Nanobody replacements against a DUF1090 domain-containing protein

The target is a DUF1090 domain-containing protein from Pectobacteriaceae.

Target sequence: MKLSPSKLSPSIIALSVLLSGHALANTANQVETCQQKAQDIQRQIDEARKHGNQNRISGLEKALDGVTTHCTDAGLAEKRQETIAEKRKDVAERQQELNESRQKGDDAEKILKRERKLAEAEQELRAAERGASQ

Starting nanobody, numbered sequentially along the chain: QVQLVESGGGSVQAGGSLRLSCAASGVTFSIFSMGWFRQAPGKQREFVAAILVAEGRAYYADSVKGRFTITRDNAKNTMYLQMDSLKPEDTAVYYCNANIEVSPPRSEDYWGQGTQVTVSS

Backbone model:
């Protein structure tokens, strides 16, 4: 059986959204699934309909069709791993810059700026590991 | 809104001491660092001292090492600068600075309005 279009990954997953409901399937702390993406787009469609915004409705319906047709949870997981790898590389680079700055005897202000940039990169990595950021 | 309020400035004779305070309020997320910069008339603002909030590590400009001590009370979001052995060259407006998260992971610098320190010879 092929890995990529499992019964949980393809557009059939969008149909499974109706069976799972939304009460206990996802929390704010869990990684985004294709089901959650579709639900979020549907909520935006419903809101746009309340205001009669036909251009926004049309654009959101295209986005929903794209998700139901092409989104897979395996693809989302792969993209998330790529993002985590990028953020780990950023942390390593900021750490090396800080180490080099200390070894060169840079002044206190420059070292402080490197510490701030490292802290920012570390926070980005933690956010990517939680799946909370895009 | 985030506000930084300085206090403790004033006039002293050379060799004297002053203690500056900076209290941060309106902080929603974490403070990465707090510190002091100063600006004398006709000069660019220069770094004086800073403290990293999580580690407690302090950094000092060479011109103030051994004379100035920065400390922080984490419970009060308040930073202190003890200035000993003051020299006329220390005369400046002292500005509190804090680097504060605004939308994690992004942070911004915030500044107080400044407090005057005058050291007479």
């Amino acid at each position: 059986m092929k890995l990529s279009p499992s019964k949980l990954s393809p557009s059939i997953i969008a149909l499974s959204v109706l069976l799972s409901g939304h009460a206990l399937a996802n929390t704010a702390n869990q990684v985004e699934t294709c089901q959650q993406k579709a639900q979020d787009i549907q909520r935006q469609i419903d809101e746009a309909r309340k205001h009669g915004n036909q251009n926004r409705i049309s654009g959101l319906e295209k986005a929903l069709d794209g998700v139901t047709t092409h989104c897979t949870d395996a693809g989302l997981a792969e993209k998330r791993q790529e993002t985590i790898a990028e953020k780990r590389k950023d942390v390593a680079e900021r750490q090396q810059e800080l180490n080099e700055s200390r070894q060169k005897g840079d002044d206190a202000e420059k070292i402080l700026k490197r510490e701030r940039k490292l802290a920012e990169a570390e926070q980005e990595l933690r956010a990517a590991e939680r799946g909370a950021s895009q | 809104q985030v506000q930084l309020v300085e206090s403790g400035g004033g006039s002293v004779q050379a060799g004297g001491s002053l203690r500056l305070s900076c209290a941060a309020s309106g902080v929603t997320f974490s403070i990465f660092s707090m510190g002091w910069f100063r600006q004398a008339p006709g000069k660019q603002r220069e770094f004086v001292a800073a403290i990293l909030v999580a580690e407690g590590r302090a950094y000092y400009a060479d011109s103030v090492k051994g004379r100035f001590t920065i400390t922080r009370d984490n419970a009060k979001n308040t930073m202190y600068l003890q200035m000993d052995s003051l020299k006329p060259e220390d005369t400046a407006v002292y500005y509190c600075n804090a680097n504060i998260e605004v939308s994690p992971p992004r942070s911004e610098d915030y500044w107080g309005q400044g407090t005057q320190v005058t050291v007479s010879s």

All structures and binding outcomes here are computer predictions, not measurements.

The first candidate changed the nanobody's Phe32 to Tyr in CDR1 and Arg57 to Glu in CDR2, and the modelled interaction got weaker. Phe32 had rested against target Ala119, while Arg57 had formed a salt bridge with target Glu115, despite lying near the like-charged target Arg102. Reversing that charge could have turned attraction to Glu115 into repulsion, but the candidate had no reliable placement, and the added hydroxyl may also have mattered.

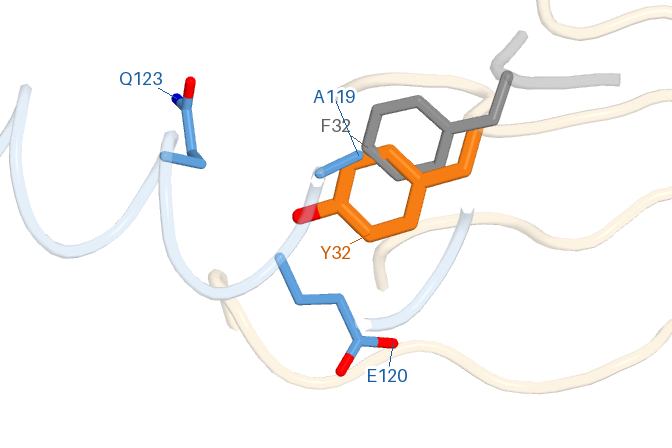
Phe32 to Tyr near target Ala119, Glu120 and Gln123, with the old side chain gray, the new one orange and target residues blue. Dashes in these pictures mark polar contacts in a single prediction; the description keeps to bonds found in a majority of the models.

Leu52 to Ser in CDR2, together with Pro105 to Ser in CDR3, was predicted to be deleterious. Leu52 had lain against target Leu112 and Glu115, and Pro105 against target Gln123 and Glu124. Serine offers less nonpolar surface than either, which may explain why no convincing complex emerged.

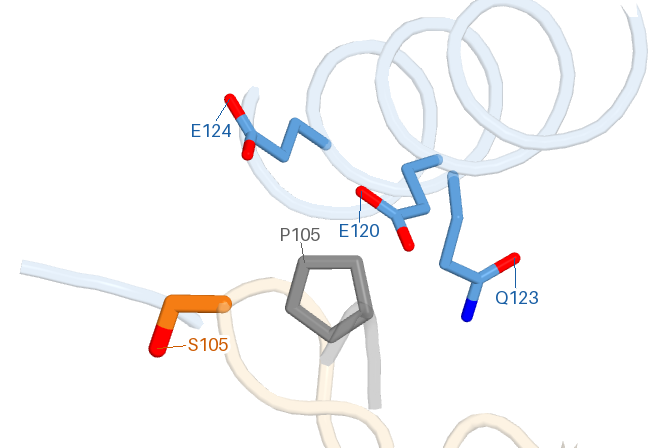
Pro105 to Ser, overlaid on the earlier pose, near target Glu120, Gln123 and Glu124.

Changing Pro104 to Ser and Pro105 to Asn in CDR3 was predicted to be neutral, so the starting design stayed. Pro104 had made no lasting contact, and the new residues only grazed target Glu124 and, for Asn105, Glu120. The nanobody shifted: Phe32 reached target Glu120 and Ser33 settled against target Arg116, while Asn97 lost its hydrogen bond to that arginine. Gains and losses may have balanced, and neither proline seemed essential.

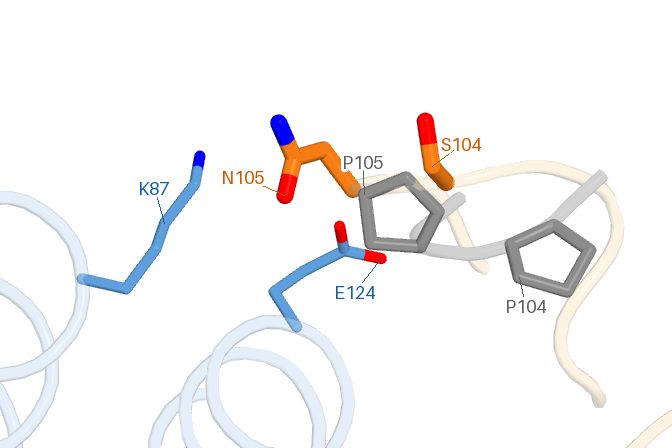
Pro104 to Ser and Pro105 to Asn, with the old binder overlaid on the new pose, near target Lys87 and Glu124.

With Tyr59 to Val in CDR2 and Asn97 to Asp in CDR3, the modelled interaction became much weaker. Tyr59 had covered target Ala108, Ile111 and Leu112 and hydrogen-bonded to Glu115, a combination that valine is too short and nonpolar to reproduce. Asn97 had hydrogen-bonded to target Arg116. Aspartate might seem to suit that partner, but no dependable pose remained to separate the effects.

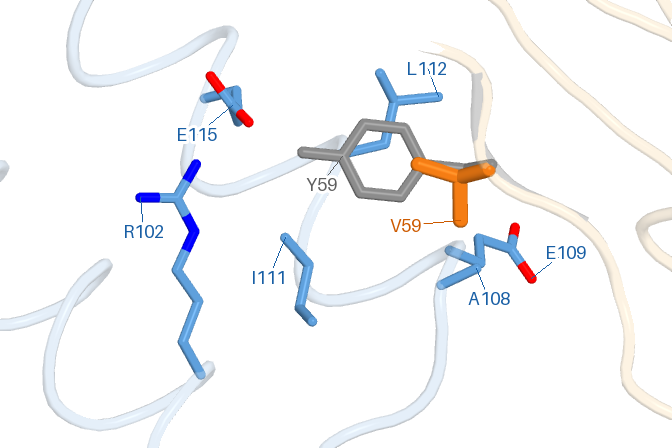
Tyr59 to Val, overlaid on the earlier pose, near target Ala108, Ile111, Leu112 and Glu115.

Tyr59 to Leu with Pro104 to Gln also weakened the modelled interaction, leaving the binding position uncertain. Leucine kept some hydrophobic bulk but had neither the flat ring nor a hydroxyl for target Glu115. Since Pro104 had no stable contact and had tolerated serine, losing the tyrosine was the likelier cause.

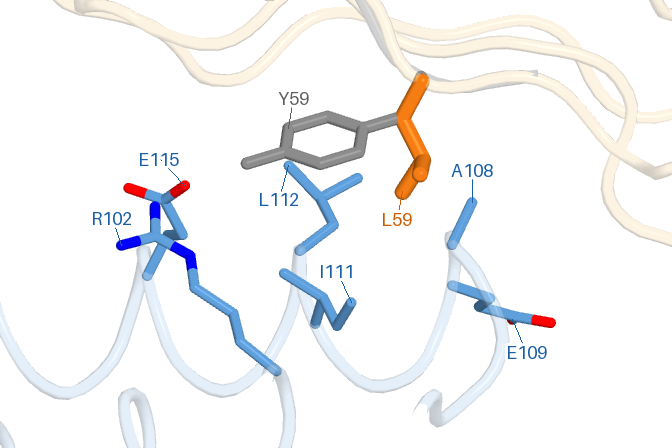
Tyr59 to Leu, overlaid on the earlier pose, near target Ala108, Ile111, Leu112 and Glu115.

The next candidate combined Ala50 to Arg in CDR2 with Pro105 to Glu and was predicted to be strongly deleterious. Ala50 had just brushed target Leu112, so arginine would bring a long, charged side chain to a hydrophobic spot. Glu105 would put a negative charge near target Glu124. Either mismatch could explain the lack of a credible pose.

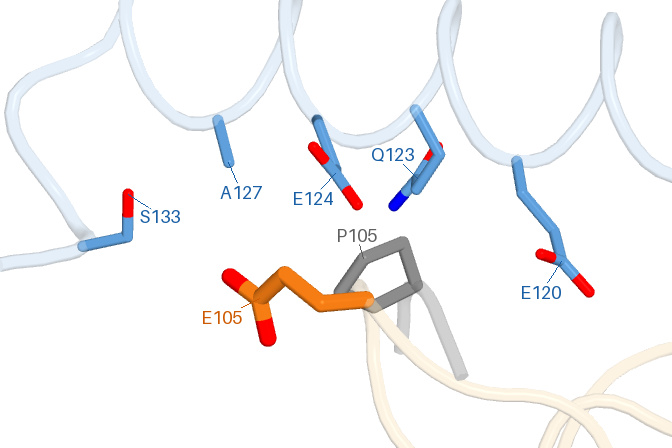
Pro105 to Glu, overlaid on the earlier pose, near target Glu120, Gln123 and Glu124.

On its own, Ser33 to Asp in CDR1 made the modelled interaction weaker. Ser33 had hydrogen-bonded to target Arg116, and one might expect a salt bridge to take over, yet the complex no longer settled reliably. Perhaps the site, close to target Leu112, was too tight for a larger, charged group.

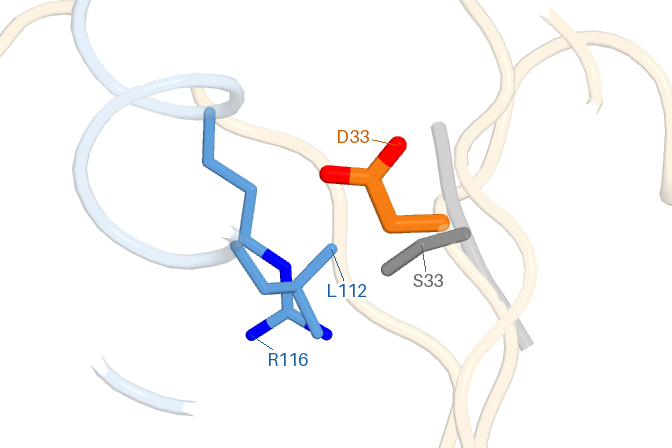
Ser33 to Asp, overlaid on the earlier pose, near target Leu112 and Arg116.

Replacing Arg57 with Ser and CDR3's Ser107 with Pro was predicted to be highly deleterious, with no trustworthy pose. Ser57 could not reproduce the salt bridge to target Glu115. Proline lacked the hydrogen-bond donors of Ser107, which had bonded to target Glu120, and may also have distorted the loop.

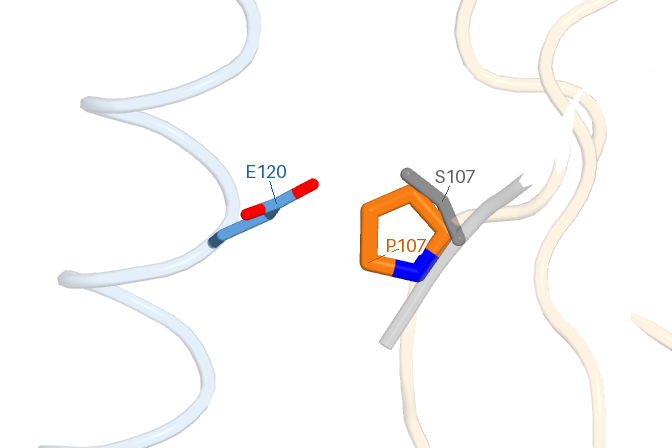
Ser107 to Pro, overlaid on the earlier pose, beside target Glu120.

A single replacement in CDR3, Asn99 to Trp, left the modelled interaction far weaker. Asn99 had sat against target Arg116. Aromatic rings can stack well on arginine, but this candidate found no clear placement, possibly because tryptophan's fused rings were too bulky.

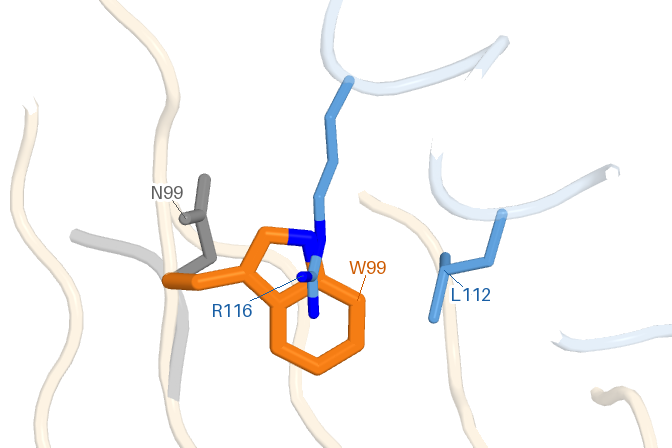
Asn99 to Trp, overlaid on the earlier pose, near target Leu112 and Arg116.

Val102 to Leu in the nanobody's CDR3 was predicted to be beneficial, and this became the best design so far. Neither residue held a lasting contact with the target, and Leu52 lost its contact with target Leu112. The contacts did not explain the gain, though a change in the loop's preferred shape is possible.

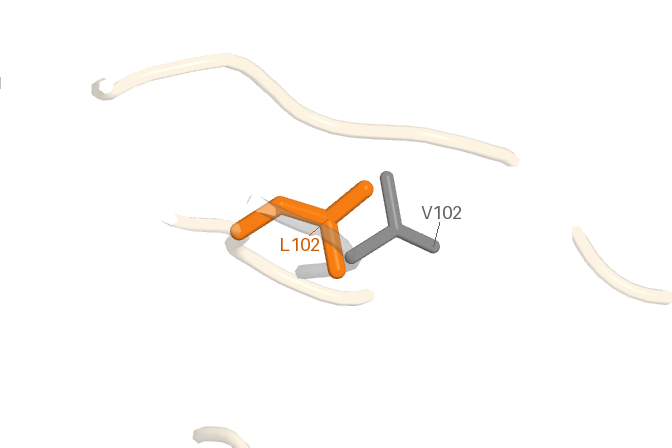
Val102 to Leu, with no target residue close enough to be drawn.

On that new background, Ser33 to Asp with Ser103 to Arg in CDR3 made the modelled interaction much weaker and the pose unreliable. Ser33 had been only lightly touching target Arg116, and Ser103 had no regular partner. Aspartate had already been unfavorable alone, and the arginine may have added to the damage.

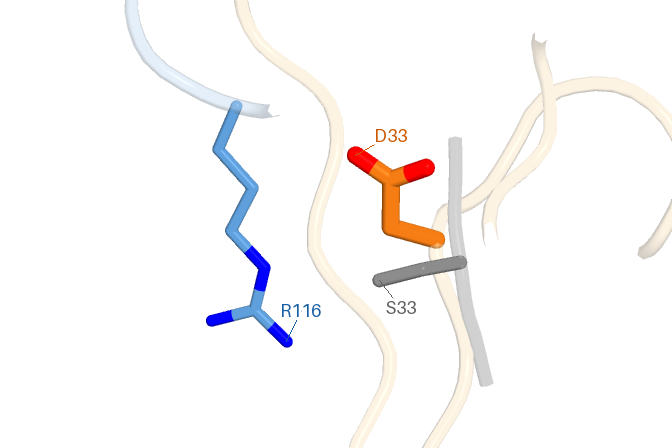
Ser33 to Asp, overlaid on the earlier pose, beside target Arg116.

Ser33 to Ala with Asn99 to Asp left the modelled interaction about the same and was not carried forward. Ala33 gave up serine's light contact with target Arg116, while Asp99 formed a salt bridge with it. The effects may have cancelled, or the bridge may have barely repaid the cost of taking charged groups out of water. A small residue at 33 seemed tolerable even without a hydroxyl.

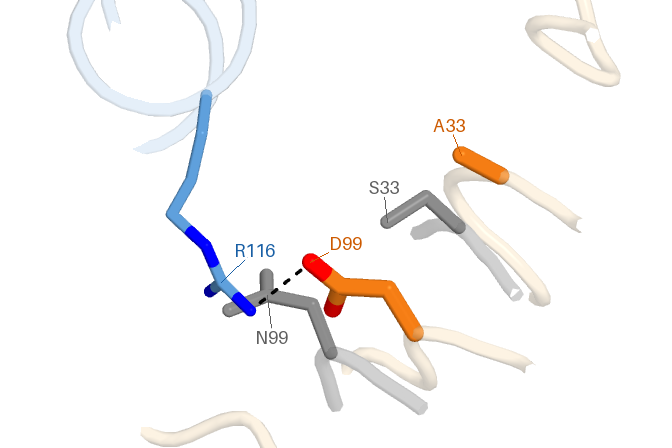
Asn99 to Asp and Ser33 to Ala, beside target Arg116.

Ser33 to Lys alone was predicted to be strongly deleterious. Where serine had skimmed target Arg116, lysine would add length and a like charge, and no convincing pose was found. With both charges unfavorable here, the position probably needed to stay small and neutral.

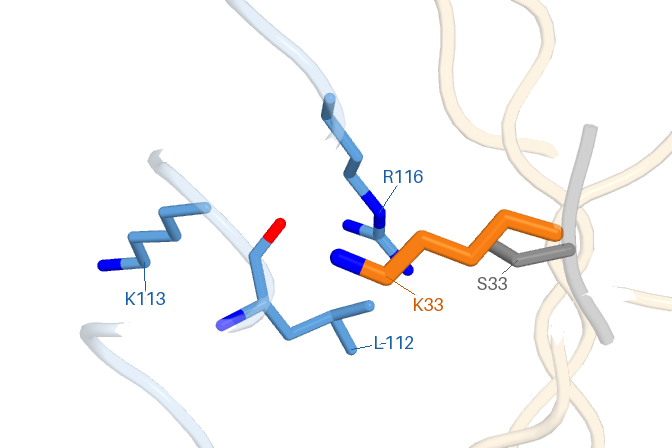
Ser33 to Lys, overlaid on the earlier pose, near target Leu112, Lys113 and Arg116.

The modelled interaction fell sharply with Phe32 to Leu and Leu52 to Asp. In the best design so far, Phe32 spanned target Glu115, Arg116 and Ala119, and Leu52 leaned on Glu115. Leucine would cover that stretch of helix less broadly, and aspartate would face a like charge. Either could have cost the candidate its defined pose.

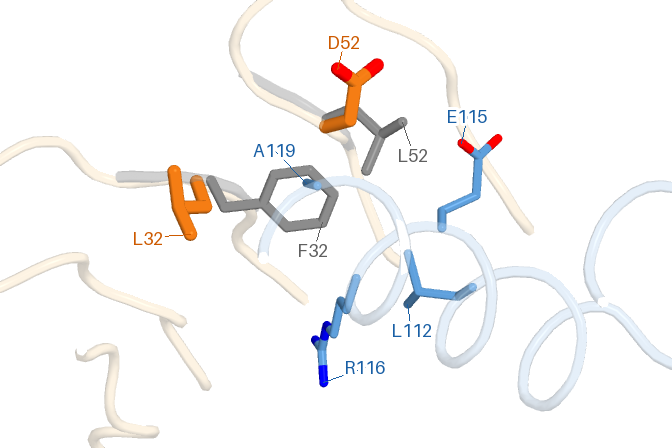
Phe32 to Leu and Leu52 to Asp, overlaid on the earlier pose, near target Leu112, Glu115, Arg116 and Ala119.

Asn99 to Phe with Pro105 to Gly strengthened the modelled interaction, and both joined Leu102 in the best design so far. Phe99 kept the contact with target Arg116 and extended to Glu120, so a single ring may have fitted where tryptophan had not. Gly105 only skimmed target Glu120, Gln123 and Glu124, and Ala50 now pressed against target Leu112. The ring or a more flexible loop could have supplied the gain.

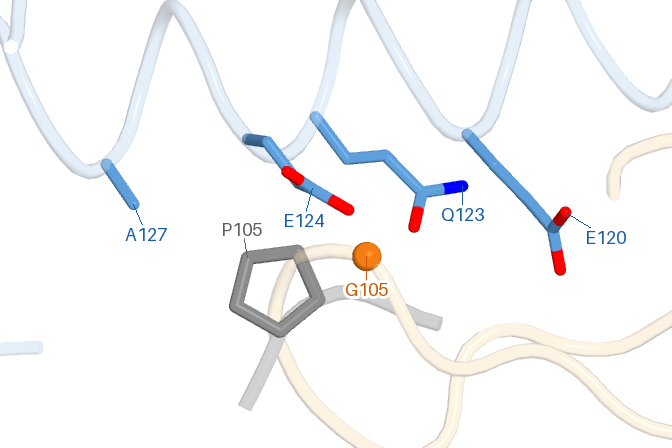
Pro105 to Gly, near target Glu120, Gln123, Glu124 and Ala127.

Ser33 to Asp and Ser103 to Arg, applied to this updated design, were again predicted to be highly deleterious, with no dependable pose. Here Ser33 had been hydrogen-bonded to target Arg116, and Ser103 had grazed target Gln123. The remodelled CDR3 apparently did not make these larger, charged residues acceptable as a pair.

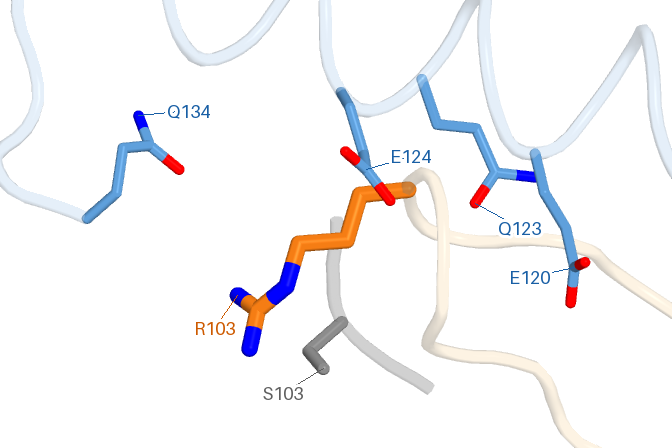
Ser103 to Arg, overlaid on the earlier pose, near target Glu120, Gln123 and Glu124.

With Glu101 to Leu and Arg106 to Gly in CDR3, the modelled interaction got stronger, and both were kept. Glu101 had lain against target Gln123, whereas Leu101 sat on Ala119 and Glu120, plausibly gaining hydrophobic contact while removing a negative charge near an acidic surface. Arg106 had only brushed target Glu120 and Gln123, and Gly106 was similarly peripheral, near Glu120 and Glu124. Framework Phe47 lost a contact with target Ala108. The replacements' separate contributions remained unknown.

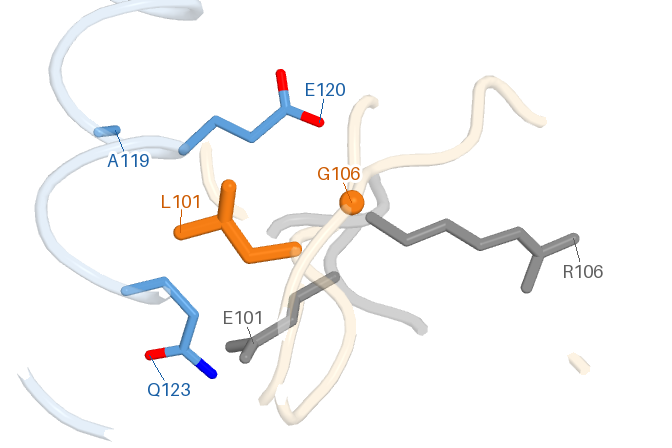
Glu101 to Leu and Arg106 to Gly, near target Ala119, Glu120 and Gln123.

That candidate was the best overall, carrying Asn99 to Phe, Glu101 to Leu, Val102 to Leu, Pro105 to Gly and Arg106 to Gly, all in CDR3. Its predicted binding was far stronger than that of the starting design, although its interface was modelled with only moderate confidence.

Final sequence: QVQLVESGGGSVQAGGSLRLSCAASGVTFSIFSMGWFRQAPGKQREFVAAILVAEGRAYYADSVKGRFTITRDNAKNTMYLQMDSLKPEDTAVYYCNAFILLSPGGSEDYWGQGTQVTVSS

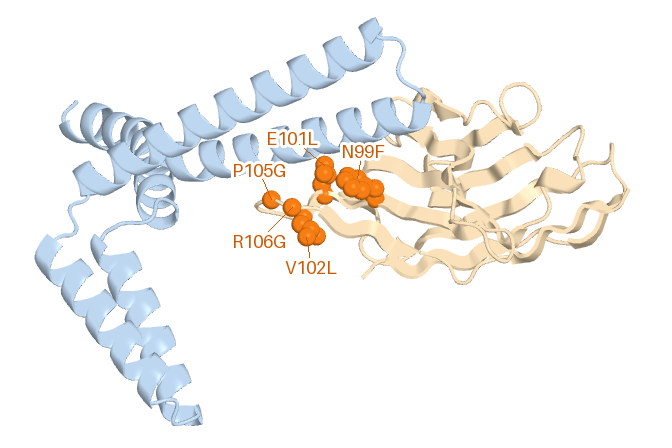
The whole final complex, with the target pale blue, the binder pale orange and side chains that differ from the start as orange spheres.

Overall, the predictions favored a binder that covered the target's helical surface from Ala108 to Arg130 with mostly uncharged side chains. At one end, the nanobody's Tyr59 covered target Ala108, Ile111 and Leu112 and hydrogen-bonded to Glu115, with Phe47 and the small Ala50 also meeting Leu112. In the middle, target Arg116 was met by the rings of Phe32 and Phe99 and by hydrogen bonds from Ser33 and Asn97. Further along, hydrophobic Leu101 covered target Ala119 and Glu120, while Ser107 hydrogen-bonded to Glu120, the Leu102 backbone to Gln123 and Ser103 to Arg130. Positions 105 and 106 accepted glycine.

The predictions argued most directly against aspartate or lysine at 33 and tryptophan at 99. Less certainly, since these came in pairs, they disfavored replacing Phe32, Arg57 or Tyr59, arginine at 50 or 103, serine or aspartate at 52, glutamate at 105 and proline at 107. Although this surface was rich in charges, no candidate that introduced a charged residue was predicted to bind better.